# Reading an antibody interface with a Xenopus DUF5580 protein

The target is the DUF5580 domain-containing protein of Xenopus laevis.

Target sequence: MCQPQRNIRPASEPVLHHSKQSSSIDQETWIDRFKKLENALQLCQIENSGMVEKEKAKCLIHNYNLIYNLSISPVKITEALQKFSSGQNAQLDPILLYLKEL

Starting Fv, numbered sequentially along each chain: VH: QVQLVQSGAEVKKPGASVKVSCKASGYTYEYDLITWVRQAPGQGLEWMGWIFYNTDLTNYAQRLQGRVTMTTDTSTSTAYMELRSLRSDDTAVYYCARRKATYSESSRTLPEPWGQGTLVTVSS VL: DIQMTQSPSSLSASVGDRVTITCRASQSISDELNWYQQKPGKAPKLLISAASYLVSGVPSRFSGSGSGTDFTLTISSLQPDDFATYYCQQGYSPPRTFGQGTKLEIK

Computed backbone of the complex, before any changes:
């Protein structure tokens, strides 16, 4: 479940650009690690509505970005949450598609 | 069924700009991914970039950065691709394609509609 | 950029033949590979997504397989409508590069 991330320092740590380069044999690919974020967000959606509370989505995306080394720019995460939200709720599918396609 | 209808063929001189339109008929875009691909005569397909419909979120091929702008107009259900500072090697058929903004395993079997293509010829 | 290499670049085949086209990525792309069919003067048509998922409305004689770097498109029994150029495309990271194409011609 998402927890507030008061002292995560995504803006103070240089996450300069997204890298999807696959590593050698026996390591998880970037997409395998991204699927962990996808699953977490889907579990947090409001009653299978395709919507997630915006603050929960923000918390989960930034947390998983750091934990699983997804190397997604925090500016891009902020843009996704701004562009694909309505009020207090964020649309799961376009956010995930955008972050994956970066 | 969604149909994408593109603007007509254009002939341009080097240094000019072209703006190709791509209109969805009988369908409302909401955050669909609009991808632009071009194909020079007798050549393969070249990915140009994408825009999320109803946003300014874009991603352009690095070799086109600075020369290409993609936009959408929600009131007309139309996406646009503008290519500036045209050169003779920009002669190509320009295609738009749409993917629904769905992110599930079931989306993998969805058709991907493409526009009919727009021939842009750049010649002196 | 991820390079996509198709093989063969062209082939001739007869109606009823089993045809196999391969695509190799310069690095692992997991299952993020698409196959397109293009006929002269027409837009490409998506046949297979995510390496093996047959797109709705595409005939079942088309199938795809592979993961990582090596992928295959198979037509189990070639029909006259299948003579076209086939492209693979990686959907793993931008730029979403295409292979150079495989032209399938009637023998």
């Amino acid at each position: 479940m998402c927890q507030p991330q008061r002292n995560i320092r995504p803006a103070s740590e240089p996450v300069l650009h997204h890298s999807k380069q696959s590593s050698s044999i026996d390591q998880e690919t970037w997409i395998d690690r991204f699927k962990k974020l996808e699953n977490a967000l889907q579990l947090c959606q409001i009653e299978n509505s395709g919507m997630v509370e915006k603050e929960k989505a923000k918390c989960l995306i930034h947390n998983y970005n750091l934990i699983y080394n997804l190397s997604i720019s925090p500016v891009k995460i902020t843009e996704a949450l701004q562009k694909f939200s309505s009020g207090q709720n964020a649309q799961l599918d376009p956010i995930l598609l955008y972050l994956k396609e970066l | 069924q969604v149909q994408l209808v593109q603007s007509g063929a254009e002939v341009k001189k080097p240094g000019a700009s072209v703006k190709v339109s791509c209109k969805a008929s009988g369908y409302t875009y909401e955050y669909d991914l609009i991808t632009w691909v071009r194909q020079a005569p007798g050549q393969g397909l070249e990915w140009m970039g994408w825009i999320f419909y109803n946003t300014d979120l874009t991603n352009y091929a690095q070799r086109l950065q600075g020369r290409v702008t993609m936009t959408t107009d929600t009131s007309t259900s139309t996406a646009y691709m503008e290519l500036r500072s045209l050169r003779s090697d920009d002669t190509a058929v320009y295609y738009c394609a749409r993917r629904k903004a769905t992110y599930s395993e079931s989306s993998r079997t969805l058709p991907e509609p493409w526009g009919q293509g727009t021939l842009v010829t750049v010649s002196s | 950029d991820i390079q996509m290499t198709q093989s063969p670049s062209s082939l001739s085949a007869s109606v009823g033949d089993r045809v196999t086209i391969t695509c190799r990525a310069s690095q692992s792309i997991s299952d993020e590979l698409n196959w397109y069919q293009q006929k002269p003067g027409k837009a490409p048509k998506l046949l297979i997504s995510a390496a093996s998922y047959l797109v709705s409305g595409v005939p079942s004689r088309f199938s795809g397989s592979g993961s990582g770097t090596d992928f295959t498109l198979t037509i189990s029994s070639l029909q006259p409508d299948d003579f076209a150029t086939y492209y693979c495309q990686q959907g793993y990271s931008p730029p979403r590069t295409f292979g150079q194409g495989t032209k399938l011609e009637i023998k």

All structures and binding outcomes here are computed, not measured.

## Around target E101 and P94

Trial 1 combines VH W50N with VL Q27Y/P94I. VH W50 rests against target Y98 and E101, VL Q27 against target Q21, and VL P94 against target L102. Predicted affinity falls sharply. The asparagine and isoleucine both contact target E101, but VH R99 loses its salt bridge there. Lost aromatic packing may contribute.

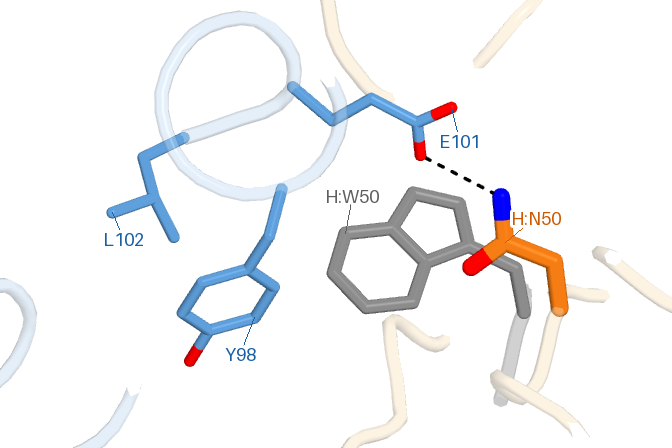
VH W50N near target Y98, E101 and L102, with the old side chain gray, the new orange and target residues blue. The close-ups each come from a single predicted structure, whose polar contacts are dashed; the description keeps to bonds found in a majority of the models.

Trial 2, VH A101K, enlarges an alanine lying against target P94. It comes out far behind in the prediction. The lysine meets target D93 instead, while VH Y103 loses its packing there, suggesting crowding.

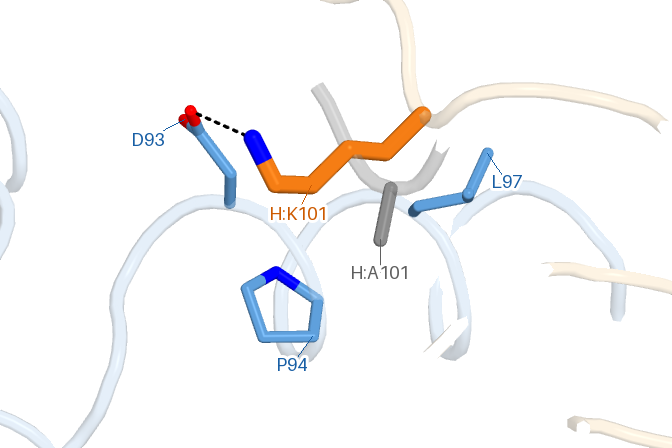
VH A101K beside target D93, P94 and L97.

Trial 3, VH R99W, replaces a salt-bridge partner of target E101. Predicted affinity falls. Tryptophan covers target L97 and E101, apparently an incomplete substitute for arginine.

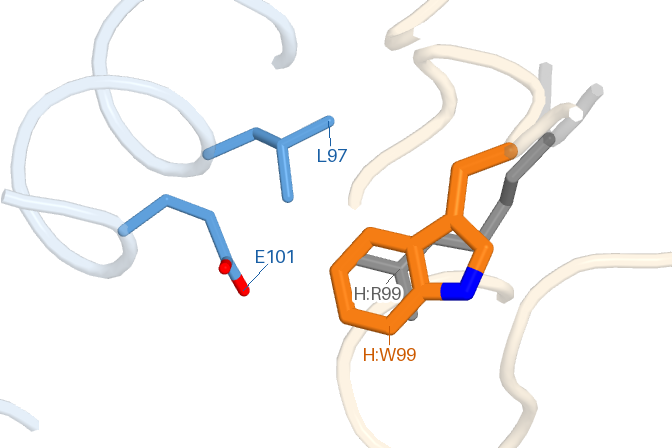
VH R99W with target L97 and E101.

## The target's F84 patch and K20 loop

Trial 4 joins VH Y31S/L33I to VL S30V. VH Y31 hydrogen-bonds to the target K83 backbone and touches target F84, Q91 and P94. VH L33 meets target E101, while VL S30 grazes target T29 and I31. The variant is predicted to bind much more weakly. Isoleucine finds target L97 and valine target T29, but VH S31 keeps none of tyrosine's contacts, a likely cost.

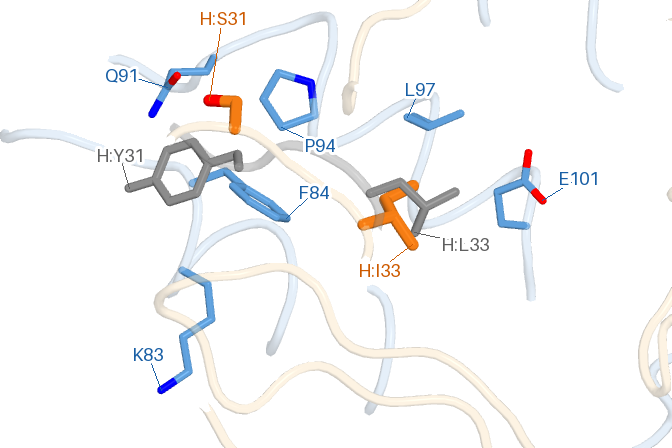
VH Y31S/L33I near target F84, P94, L97 and E101.

Trial 5, VL Y92H, changes a tyrosine that touches target I31 and hydrogen-bonds to the target backbone at K20 and W30. Predicted affinity is about level. Histidine keeps the bonds to target K20, which may suffice.

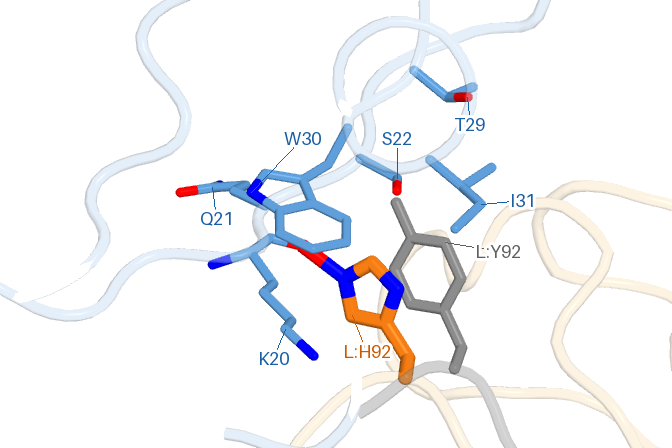
VL Y92H among target K20, W30 and I31.

Trial 6 makes VH Y53L/L57A and VL S93T. VH Y53 has no stable contact, VH L57 nestles among target E79, K83, F84 and Y98, and VL S93 touches target K20. The set is expected to hurt. Alanine falls short of target E79 and F84, and threonine leaves target K20, so reduced packing is a plausible cause.

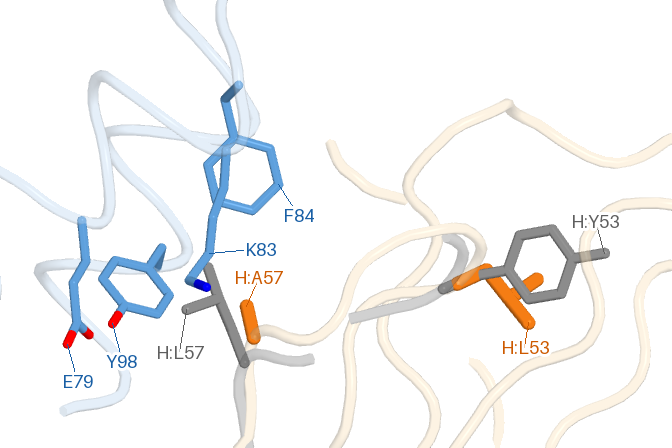
VH Y53L/L57A with target E79, K83, F84 and Y98.

Trial 7 pairs VH E30L/Y31V with VL Y92H, replacing a glutamate that grazes target Q91 and the tyrosines at target F84 and K20. Predicted affinity drops. Valine still touches target F84 and P94, but both tyrosines' hydrogen bonds disappear, perhaps explaining the decline.

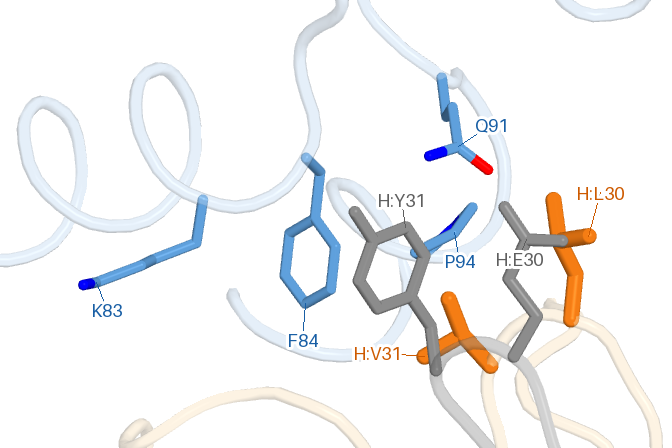
VH E30L/Y31V near target K83, F84, Q91 and P94.

## VH CDR3 along the target's D93–E101 helix

Trial 8, VH R99A, truncates the arginine paired with target E101. The predicted loss of affinity is large. Alanine makes no lasting contact, presumably lacking both reach and charge.

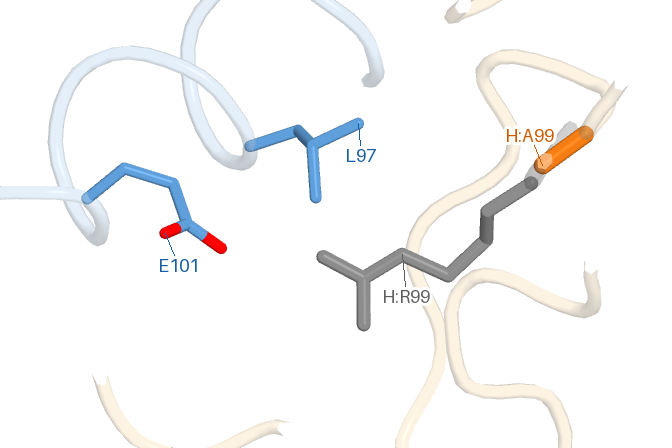
VH R99A with target L97 and E101.

Trial 9 introduces VH T102V/Y103L and VL S28T. VH Y103 spans target F34, E38, D93, L96, L97 and K100. VH T102 skims target D93, and VL S28 skims target S22 and T29. The prediction hardly moves. Leucine gives up a hydrogen bond to target E38 but retains much of the packing and the backbone bond to target D93, suggesting that the ring is dispensable here.

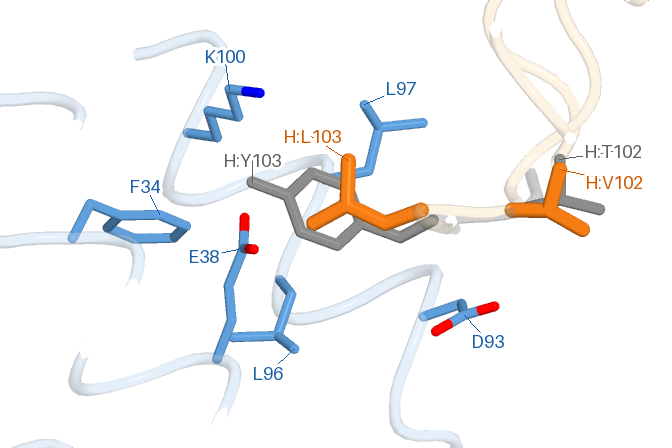
VH T102V/Y103L among target E38, D93, L96 and L97.

## From target K83 to K100 and E101

Trial 10 is VH T55K/L57E/T102H. VH T55 and L57 both lie against target F84, while VH T102 borders target D93. Predicted affinity falls steeply. No reliable binding arrangement emerges, so a penalty for placing charges against aromatic surface is only a guess.

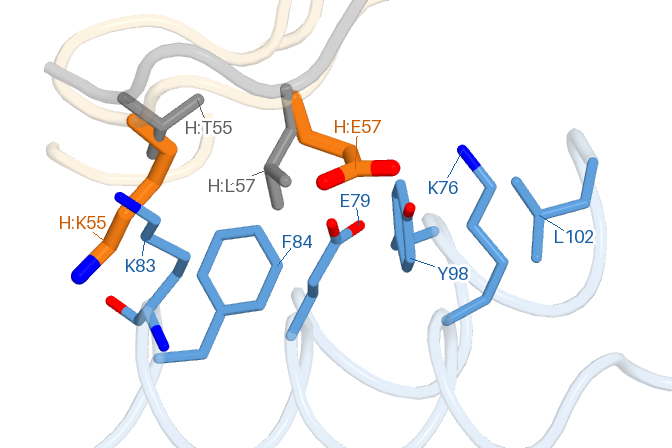
VH T55K/L57E overlaid on the earlier pose, near target E79, K83, F84 and Y98.

Trial 11, VH L33G, removes a side chain touching target E101. This is expected to hurt badly. The antibody cannot be placed with confidence; glycine may leave a cavity or loosen the loop.

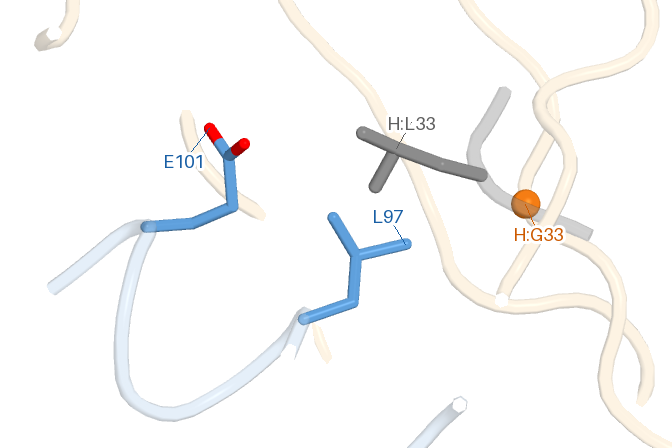
VH L33G near target L97 and E101.

Trial 12 combines VH D56V with VL S30T/E32I. VH D56 and VL E32 form salt bridges with target K83 and K100 respectively, and VL S30 brushes target T29 and I31. The variant lands far behind in the prediction. Isoleucine packs against target W30 and I31, probably a poor exchange for two charge pairs.

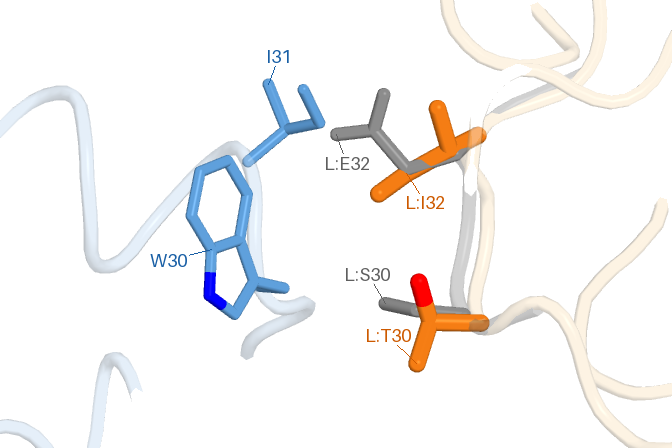
VL S30T/E32I near target W30 and I31, with the old binder overlaid on the new pose.

Trial 13 is VH F52L/D56A/R108K. The phenylalanine contacts target F84, L97 and Y98, the aspartate pairs with target K83, and the arginine sits near the similarly charged target K35. Much weaker binding is predicted. The pose is too uncertain to assign a cause.

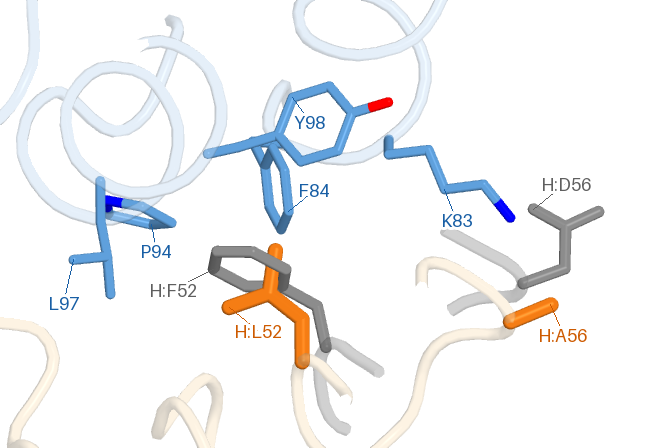
VH F52L/D56A with target K83, F84, L97 and Y98.

Trial 14, VH R99L, puts leucine in place of the arginine bridging to target E101. Predicted affinity falls sharply. Leucine only grazes target L97 and E101. Tryptophan's smaller penalty suggests that reaching this surface matters, whatever charge adds.

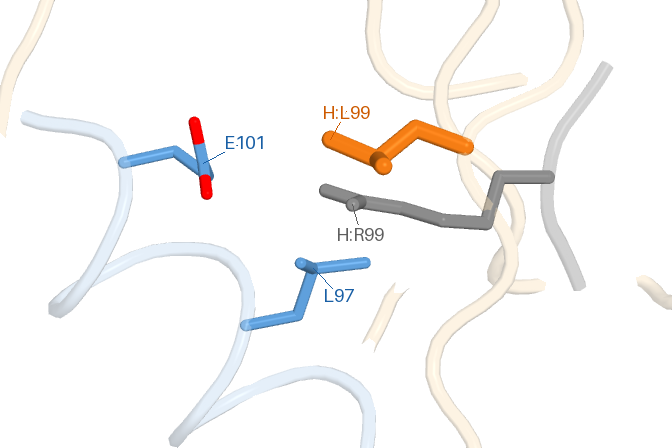
VH R99L with target L97 and E101.

## The two CDR3 loops

Trial 15 makes VH R108D and VL G91W/Y92F. The arginine neighbours target K35, the glycine skims target K100, and the tyrosine bonds to target K20 and W30. The design comes out behind in the prediction. In a shifted pose, aspartate pairs with target K35 and K100, and tryptophan meets target I31 and K100. Losing the VL E32 salt bridge and the tyrosine's hydrogen bonds may outweigh these gains.

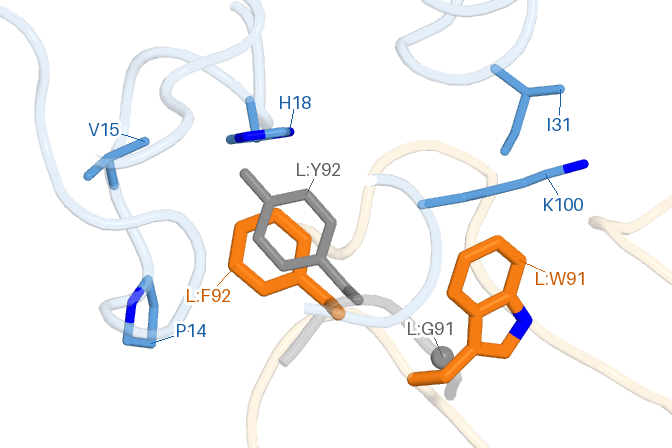
VL G91W/Y92F near target P14, I31 and K100, with the old binder overlaid on the new pose.

Trial 16, VH T102L, alters the threonine grazing target D93, with the starting Fv still the best design so far. Predicted affinity rises, and the replacement is kept. Leucine's own contact is equally faint and does not explain the gain. The effect may be indirect: VH W50 now touches target L102, VL E32 touches target I31, and VH R108 is no longer close to target K35.

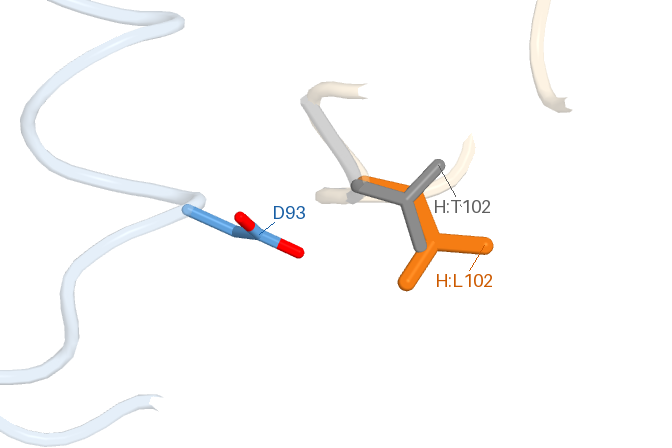
VH T102L beside target D93.

Trial 17 adds VH K100P/S106R/E112I. Of the old residues, only the lysine even brushes the target, at L97. The variant is predicted to bind more tightly and becomes the best design so far. The new residues add no direct contacts, but VH L33 gains packing against target L97 and VH A101 against target P94, while VH R99 loses its salt bridge. Proline restricts the backbone and might reshape the loop, though no single replacement can be credited.

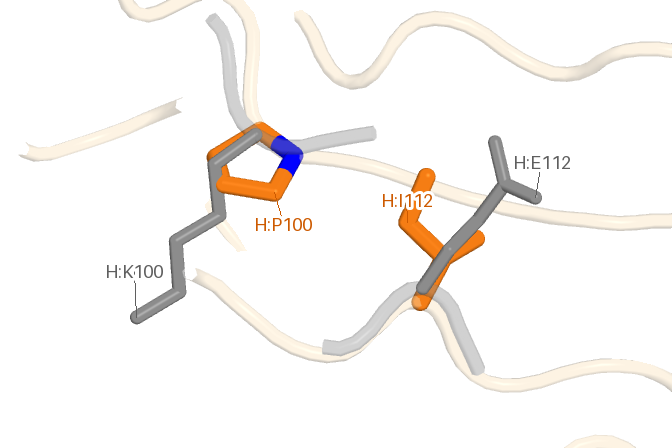
VH K100P/E112I, with no target residue near enough to draw.

Trial 18 applies VH W50N/A101M/Y103H to that design. The tryptophan touches target Y98, E101 and L102, the alanine target P94, and the tyrosine the surface around target E38 and L96. Predicted affinity falls heavily. The pose shifts, with methionine against target D93, P94 and L97, histidine over at target G50, and asparagine scarcely in contact. Both crowding and lost aromatic packing could contribute.

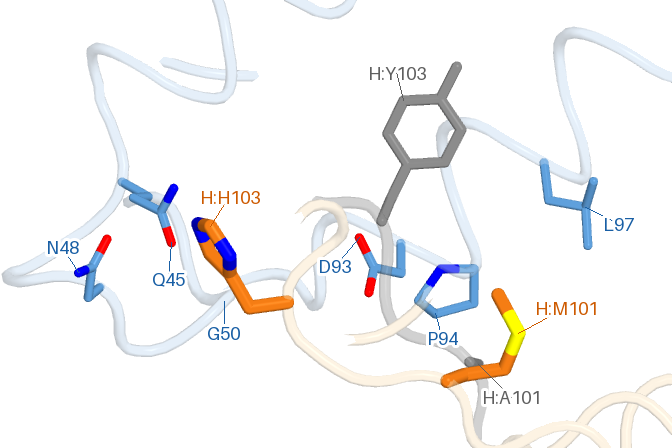
VH A101M/Y103H near target G50, D93, P94 and L97, with the old binder overlaid on the new pose.

## The whole interface

The best design overall comes from trial 17. It carries VH K100P/T102L/S106R/E112I, has a confidently modelled interface, and is predicted to bind far more tightly than the start.

Final sequence: VH: QVQLVQSGAEVKKPGASVKVSCKASGYTYEYDLITWVRQAPGQGLEWMGWIFYNTDLTNYAQRLQGRVTMTTDTSTSTAYMELRSLRSDDTAVYYCARRPALYSERSRTLPIPWGQGTLVTVSS VL: DIQMTQSPSSLSASVGDRVTITCRASQSISDELNWYQQKPGKAPKLLISAASYLVSGVPSRFSGSGSGTDFTLTISSLQPDDFATYYCQQGYSPPRTFGQGTKLEIK

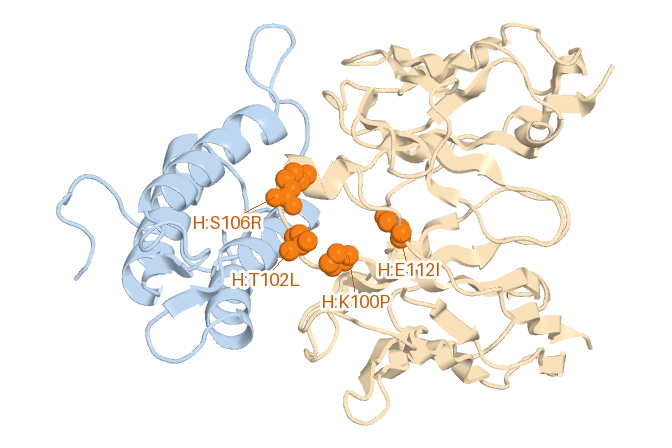
The final complex, with the target pale blue, the binder pale orange and changed side chains as orange spheres.

The predictions favor aromatic and hydrophobic side chains at VH Y31, W50, F52 and L57, covering target F84, P94, L97 and Y98. They also favor acids at VH D56 and VL E32, opposite target K83 and K100. Both preferences rest on combined replacements. Single replacements support keeping leucine at VH 33, a small residue at VH 101, and arginine at VH 99, which ends up against target L97 while VL R96 pairs with target E101.

VL Y92 and VH Y103 appear to tolerate substitutes that preserve their backbone hydrogen bonds. The predicted gains come from VH CDR3 positions with little direct contact, most clearly leucine at VH 102. The predictions thus favor varying that loop's periphery, and argue against shrinking the central hydrophobic residues, removing the paired acids or crowding VH 101.